Student: I want to learn what makes a binder better against one target, the FtsK gamma domain-containing protein from Actinomycetes. Here are the two starting chains.
Target sequence: MPDLITDDPDLNLAIRLVAEAQLGSPSFLARRMKIPFAAGVHFLDEMERRGIVGPADGSRARDVYVQVCAQCGRVGRRGFKTYPPGDFGGPALTVCASNTACRKRWPKRPDDEAGS
Starting binder: NYKNYSPREMAFIYDLAGVRALETFRRGGSYAAAERAFRRVFDDYNAEIDEEFMQDVINYARSRA

Co-folded model of the target and the binder:
């Protein structure tokens, strides 16, 4: 279920950044999005309410309960496969478990998107 | 001559400094005292502060105290 897309495009960006970094930190988010610190905290509080991150814990970054596909950009709680560092000679790689569904979400070539 | 830190390390340093400012306000400290506490964290890590962002974090901490 791809229920992590909301009506707020800024919240959607915040969710992707947190999931991509696996880092539920208000200062990270605020600096990455170039928004006030309070706005970064607000986004994380919204993510906590939605079950995306854990609660604030002093200076410790909040737990992150979602992942993002490195290929198609889908954010979700499940349906991912992660290749740990060393298996491919690079950093850990997370992708959709289903290659077929993932590929349907890849960016189209410009002539494939005529009229958009 | 600041030490370079990864994004994850910088996030920890800023968030820790924010907590120290908050603790200062909660024990009745001034804004200046909170700023000194914030800066002390960065001095200890030899990390470079974004001055405008620091004020933003300290102002948030004050509102939560």
């Amino acid at each position: 279920m791809p229920d992590l897309i909301t009506d707020d495009p800024d919240l959607n960006l915040a969710i992707r950044l947190v999931a991509e970094a696996q880092l539920g930190s208000p200062s990270f988010l605020a600096r990455r999005m170039k928004i006030p610190f309070a706005a970064g905290v607000h986004f994380l509080d919204e993510m906590e309410r939605r079950g995306i991150v854990g609660p604030a814990d002093g200076s410790r970054a909040r737990d992150v309960y979602v992942q993002v596909c490195a290929q198609c950009g889908r954010v979700g709680r499940r349906g991912f496969k992660t290749y740990p560092p060393g298996d491919f000679g690079g950093p850990a790689l997370t992708v959709c478990a289903s290659n077929t569904a993932c590929r349907k979400r890849w960016p189209k070539r410009p002539d494939d998107e005529a009229g958009s | 001559n600041y030490k370079n830190y990864s994004p994850r390390e910088m996030a920890f340093i800023y968030d820790l400094a924010g907590v120290r400012a908050l603790e200062t306000f909660r024990r009745g400290g001034s804004y200046a005292a909170a700023e000194r506490a914030f800066r002390r964290v960065f001095d200890d890590y030899n990390a470079e502060i974004d001055e405008e962002f620091m004020q933003d974090v300290i102002n948030y901490a004050r509102s939560r105290a």
How does this design sit?

Tutor: It is a 65-residue minibinder that meets the target with two of its helices, 1 and 3. From helix 1, binder Arg8 hydrogen-bonds to the backbone of the target's Ala21 and Gln22, Ala11 lies against the target's Phe28, Tyr14 against Ser27 and Arg31, and Asp15 hydrogen-bonds to Ser25 and Ser27. From helix 3, binder Phe53, Asp56, Val57 and Tyr60 gather around the target's Phe37. Both the structures and the verdicts on binding here are computed; nothing has been measured.

Student: Take the first mutant, alanine 11 to leucine. What happens?

Tutor: The modelled interaction gets much weaker, so the starting design remains the best design so far. Binder Ala11 uses its backbone to hydrogen-bond to the target's Ser27 while its small side chain rests on Phe28. With leucine, the prediction no longer settles on a clear placement. Probably the larger side chain has too little room so close to the target.

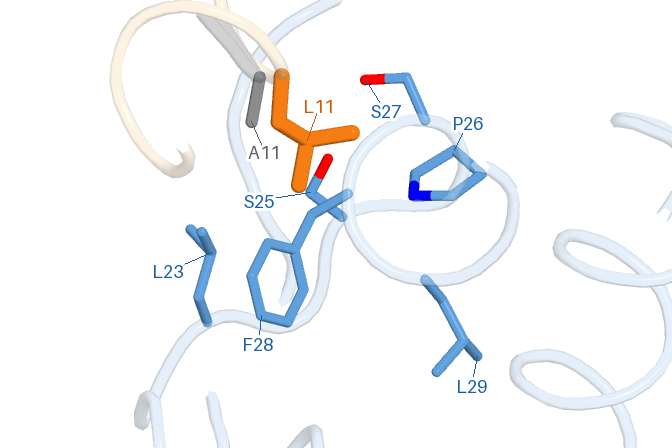
Alanine 11 to leucine, laid onto the earlier design's pose, with the old side chain gray, the new one orange and the target's Leu23, Ser25, Pro26, Ser27, Phe28 and Leu29 blue. Only one of the repeated predictions is pictured each time, with dashes for its possible hydrogen bonds; the text follows the consensus of the predictions, so the two can differ.

Student: What if that mutation is joined by phenylalanine 12 to tyrosine?

Tutor: The pair is computed to be strongly unfavorable, and neither mutation is kept. Phe12 only grazes the target's Ser59, so it has little contact to lose, while leucine 11 again replaces the small residue beside Phe28. The binding pose is again uncertain. The tyrosine's own effect can't be read from this pair, but it doesn't rescue leucine 11.

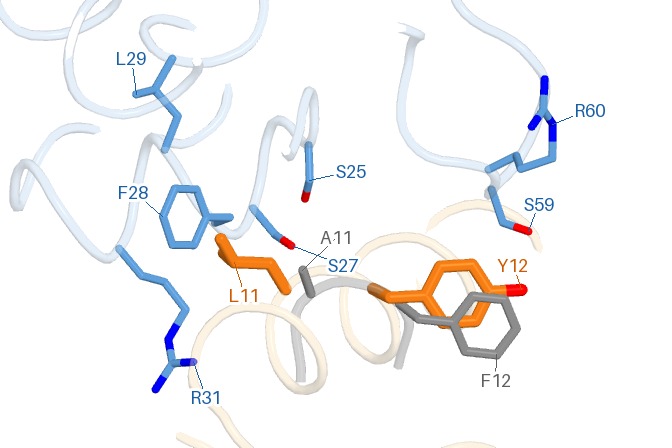
Alanine 11 to leucine and phenylalanine 12 to tyrosine, laid onto the earlier design's pose, near the target's Ser25, Ser27, Phe28, Leu29, Arg31, Ser59 and Arg60.

Student: Next is aspartate 15 to histidine, also on helix 1.

Tutor: That makes the predicted interaction far weaker, and the best design so far stands. Asp15 hydrogen-bonds to the target's Ser25 and Ser27, including Ser27's backbone, and touches Pro26 and Ser59. Once histidine is there, no dependable arrangement is predicted. A likely reason is that histidine is bulkier and lacks aspartate's full negative charge.

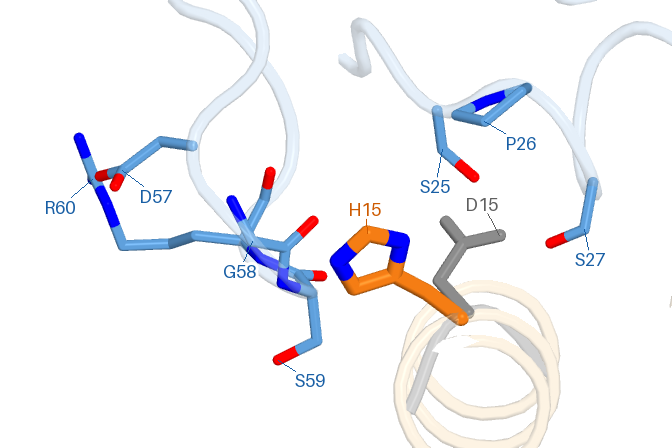
Aspartate 15 to histidine, laid onto the earlier design's pose, near the target's Ser25, Pro26, Ser27, Asp57, Gly58, Ser59 and Arg60.

Student: Then a mutant that keeps the acid but lengthens it: aspartate 15 to glutamate, with phenylalanine 12 to glutamate.

Tutor: Binding is again predicted to be much weaker, and both mutations are dropped. Glutamate keeps the charge of Asp15, yet the model loses confidence in how the chains meet, so none of the serine contacts can be counted on. The extra length may not suit this spot, though the new charge at position 12 could also be to blame.

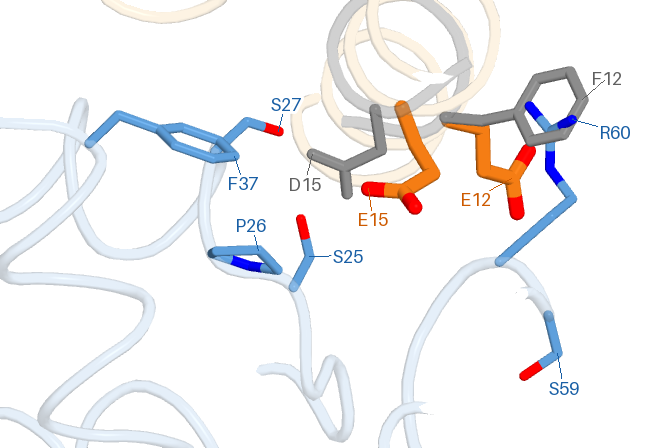
Aspartate 15 to glutamate and phenylalanine 12 to glutamate, near the target's Ser25, Pro26, Ser27, Phe37, Ser59 and Arg60.

Student: Moving to helix 3, what does phenylalanine 53 to leucine do?

Tutor: It is computed to be unfavorable, a plain loss, and phenylalanine stays. Phe53 touches the target's Ser27, Ala30, Arg31 and Phe37. Leucine is also greasy but has no aromatic ring, which may be what this cluster misses. Its pose is too unsure to say which contacts survive.

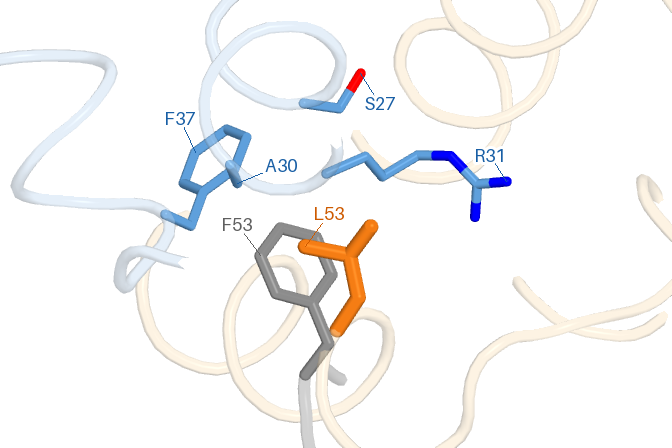
Phenylalanine 53 to leucine, near the target's Ser27, Ala30, Arg31 and Phe37.

Student: The next mutant changes tyrosine 31 to arginine, on helix 2, and asparagine 59 to aspartate, on helix 3.

Tutor: The modelled interaction gets much stronger, and both mutations carry forward into a new best design so far. Oddly, neither position has a steady contact with the target before or after, so the contacts don't explain the gain. The swaps add one positive and one negative charge, which might act through the binder itself. They came together, so the credit can't be divided.

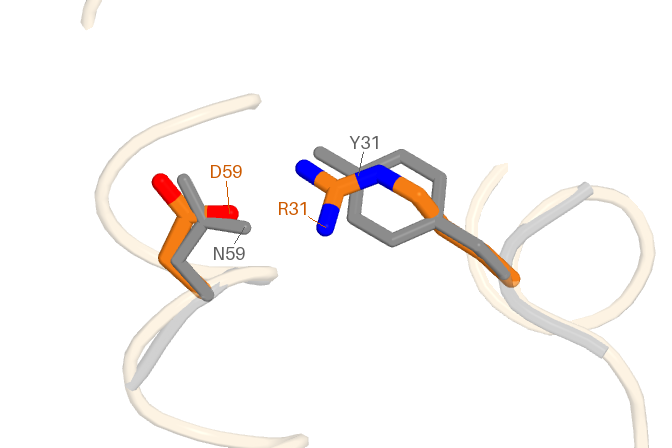
Tyrosine 31 to arginine and asparagine 59 to aspartate, with no target residue close enough to be drawn.

Student: On that background, try tyrosine 14 to phenylalanine with tyrosine 60 to isoleucine.

Tutor: This mutant is predicted to bind far less well, so both tyrosines remain. Tyr14 lies on the target's Ser27 and Arg31, and Tyr60 covers Phe37, Ala38 and Val41. The changed binder has no trustworthy pose. Losing the aromatic ring at 60 may matter more than losing one hydroxyl at 14, but the pair can't prove it.

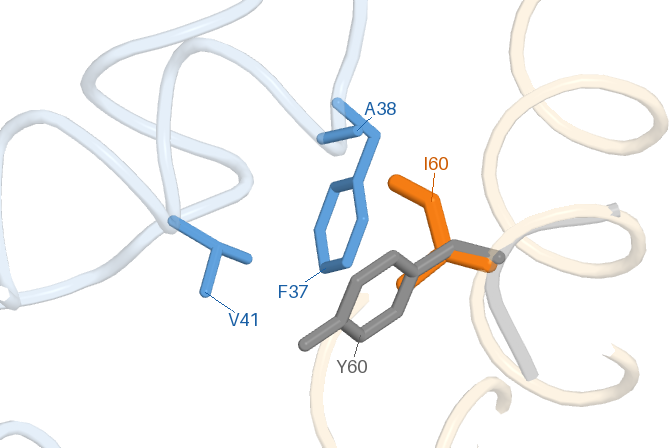
Tyrosine 60 to isoleucine, laid onto the earlier design's pose, near the target's Phe37, Ala38 and Val41.

Student: And arginine 8 to phenylalanine with alanine 11 to asparagine?

Tutor: Together they are computed to be highly unfavorable, and the best design so far is unchanged. Arg8's side chain hydrogen-bonds to the backbone of the target's Ala21 and Gln22 and rests on Leu23, while Ala11 sits on Phe28. Neither set of contacts can be relied on afterwards. Asparagine, like leucine, is larger than alanine, which may be part of the trouble.

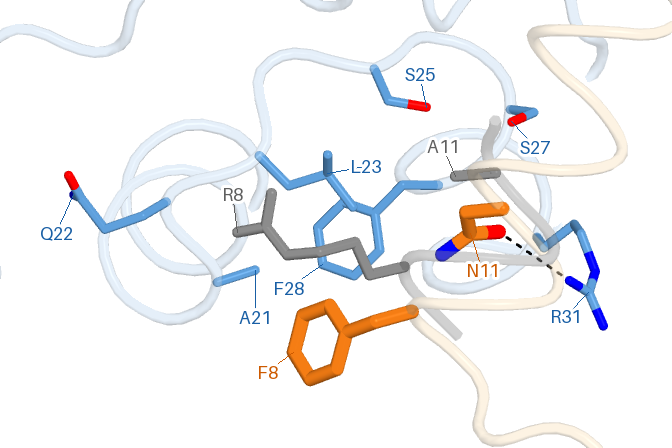
Arginine 8 to phenylalanine and alanine 11 to asparagine, near the target's Ala21, Gln22, Leu23, Ser25, Ser27, Phe28 and Arg31.

Student: What about two larger aromatics, methionine 10 to tryptophan and aspartate 56 to tyrosine?

Tutor: The predicted interaction weakens greatly, and neither is adopted. Met10 merely brushes the target's Arg31. Asp56 does more: it touches Pro36 and Phe37 and hydrogen-bonds to Phe37's backbone. The new pose is unclear. Replacing a compact acid with a bulky ring may cost that bond, although tryptophan 10 could share the blame.

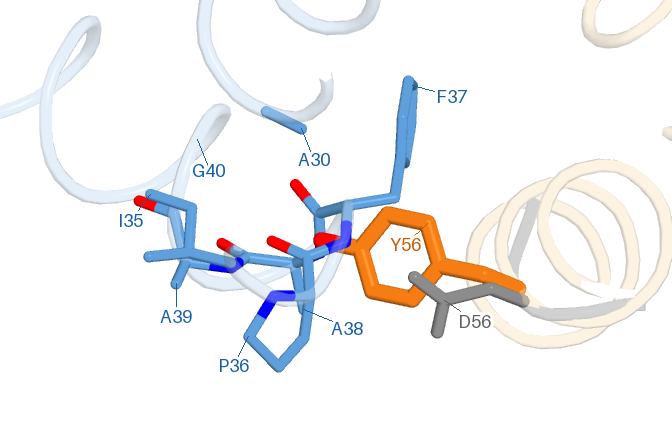
Aspartate 56 to tyrosine, laid onto the earlier design's pose, near the target's Ala30, Ile35, Pro36, Phe37, Ala38, Ala39 and Gly40.

Student: Does alanine 11 to leucine fare differently now that arginine 31 and aspartate 59 are in place?

Tutor: No, it is still strongly unfavorable by prediction, and alanine is retained. The residue has the same role as before, bonding to the target's Ser27 through its backbone and resting on Phe28, and leucine again leaves the placement unresolved. The same crowding is the simplest guess.

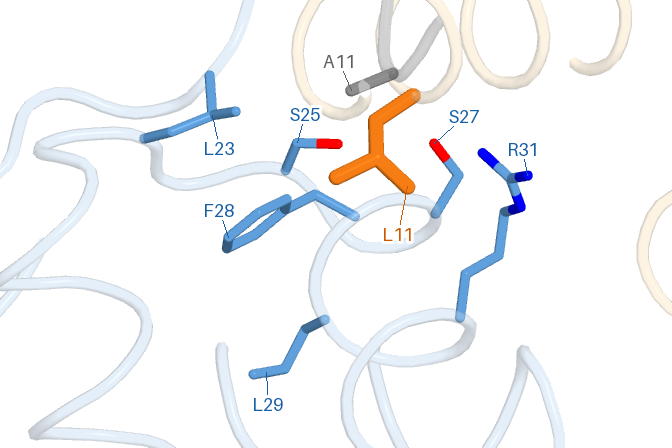
Alanine 11 to leucine on the updated design, laid onto the earlier design's pose, near the target's Leu23, Ser25, Ser27, Phe28, Leu29 and Arg31.

Student: Position 53 could also take a bigger ring. How about phenylalanine 53 to tryptophan?

Tutor: The modelled interaction becomes far weaker, and Phe53 holds its place. It already reaches the target's Ser27, Ala30, Arg31 and Phe37. Tryptophan keeps the aromatic character, but the model can't place the complex with confidence, perhaps because the larger ring doesn't fit among those residues.

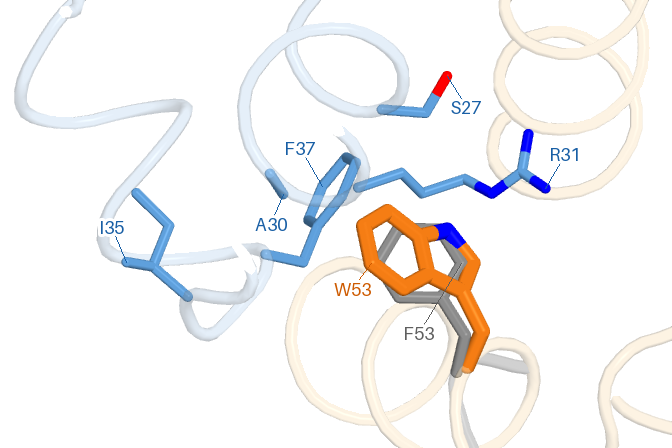
Phenylalanine 53 to tryptophan, laid onto the earlier design's pose, near the target's Ser27, Ala30, Arg31, Ile35 and Phe37.

Student: Now tyrosine 14 alone, changed to threonine.

Tutor: It is computed to be very unfavorable, so the tyrosine stays. Tyr14 spreads over the target's Ser27 and Arg31. Threonine keeps a hydroxyl but is much smaller and has no ring, so it probably covers less of that surface. Here too the predicted pose is not firm.

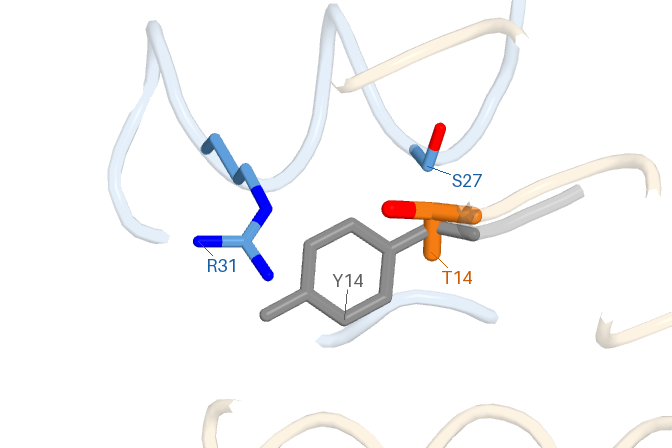
Tyrosine 14 to threonine, near the target's Ser27 and Arg31.

Student: Glycine 18, on helix 1, has no steady contact. What does glycine 18 to tyrosine do?

Tutor: The modelled interaction gets stronger, a clear step, and tyrosine 18 joins arginine 31 and aspartate 59 in the best design so far. Glycine has no side chain to offer, whereas the tyrosine now lies against the target's Phe37. That added aromatic contact is a reasonable explanation for the gain.

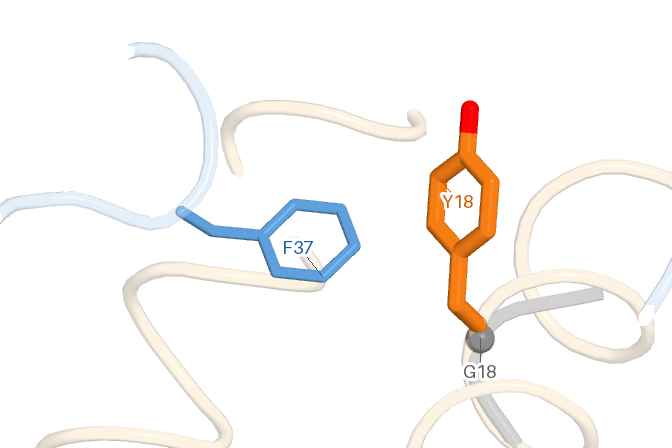
Glycine 18 to tyrosine, near the target's Phe37.

Student: With that in place, try arginine 8 to leucine and phenylalanine 12 to lysine.

Tutor: Predicted binding is essentially unchanged, so the pair is not carried forward. Arg8's hydrogen bonds to the backbone of the target's Ala21 and Gln22 disappear, but leucine rests on Leu23 and Phe28. Lysine 12 just grazes Leu23, and Tyr14 loses its contact with Ser27. The new greasy contact may roughly offset what is lost.

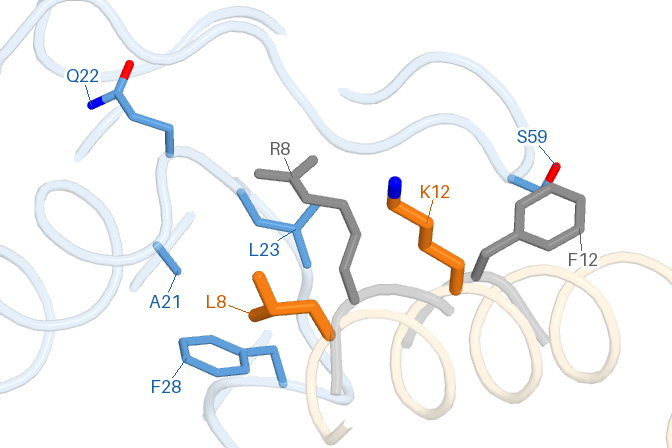
Arginine 8 to leucine and phenylalanine 12 to lysine, near the target's Ala21, Gln22, Leu23, Phe28 and Ser59.

Student: Next, aspartate 15 to leucine with valine 57 to tyrosine.

Tutor: The outcome is a far weaker predicted interaction, and both original residues are kept. Leucine can't replace the side-chain hydrogen bonds Asp15 makes to the target's Ser25 and Ser27, which is a likely part of the loss. Val57 touches Phe37, and the effect of enlarging it remains hidden in the pair. No reliable pose emerges.

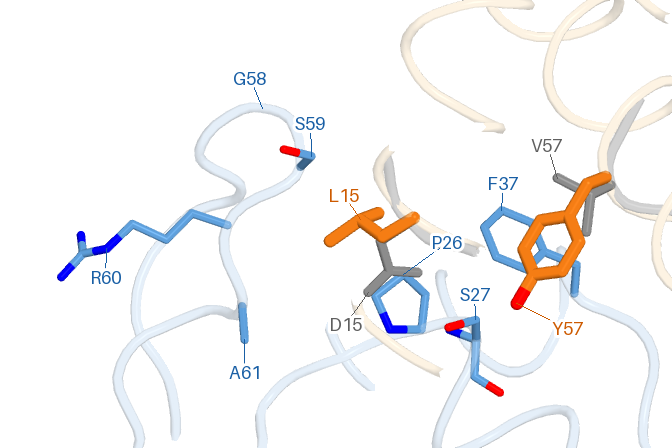
Aspartate 15 to leucine and valine 57 to tyrosine, laid onto the earlier design's pose, near the target's Pro26, Ser27, Phe37, Gly58, Ser59, Arg60 and Ala61.

Student: And leucine 16 to phenylalanine with phenylalanine 53 to tyrosine?

Tutor: This one is computed to be strongly unfavorable, and it leaves the best design so far as it was. Yet the listed contacts survive: residue 16 still meets the target's Ser59, and residue 53 still meets Ser27, Ala30, Arg31 and Phe37. The contacts therefore don't explain the drop. Tyrosine's added polar hydroxyl is one possible cause, but the pair doesn't isolate it.

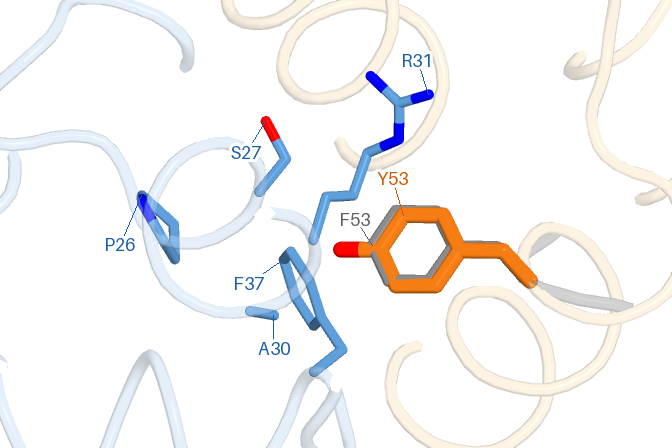
Phenylalanine 53 to tyrosine, near the target's Pro26, Ser27, Ala30, Arg31 and Phe37.

Student: That was the last mutant. Which design is best overall?

Tutor: The one carrying tyrosine 31 to arginine, asparagine 59 to aspartate and glycine 18 to tyrosine. Its predicted interaction is far stronger than the starting design's.
Final binder: NYKNYSPREMAFIYDLAYVRALETFRRGGSRAAAERAFRRVFDDYNAEIDEEFMQDVIDYARSRA

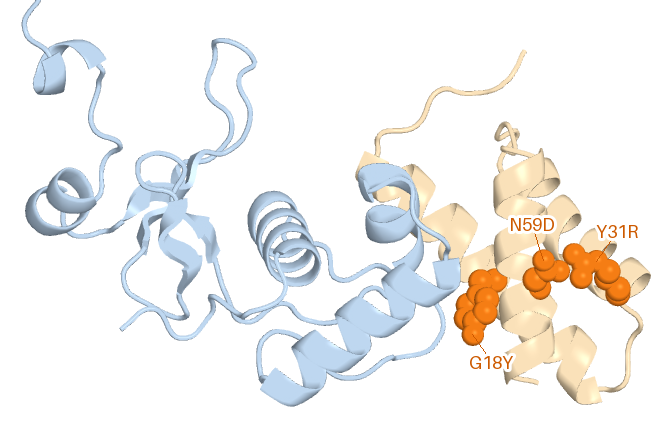
The whole final complex, with the target pale blue, the binder pale orange and the side chains that differ from the start shown as orange spheres.

Student: So what does this target want from a binder?

Tutor: The predictions favor a small residue at binder position 11, where alanine sits against the target's Phe28; leucine fails there even alone. They favor aspartate at 15, facing Ser25 and Ser27: histidine fails alone, and glutamate and leucine fail in pairs. Around the target's Phe37, they favor phenylalanine at 53, since leucine and tryptophan both do worse, and an aromatic at 18, where tyrosine helps.

At 14, tyrosine is favored over the much smaller threonine, but phenylalanine was only tried alongside a change at 60. Keeping Asp56, Val57 and Tyr60 is sensible but less certain, because each was changed only with a partner. Position 8 looks more forgiving: leucine there, paired with lysine 12, costs nothing overall. Arginine 31 and aspartate 59 help as a pair, for reasons the contacts don't show.

What to avoid, then, is bulk at 11, loss of the compact acid at 15, and resizing the ring at 53. And keeping the contacts is no guarantee, as the mutant with tyrosine 53 and phenylalanine 16 shows.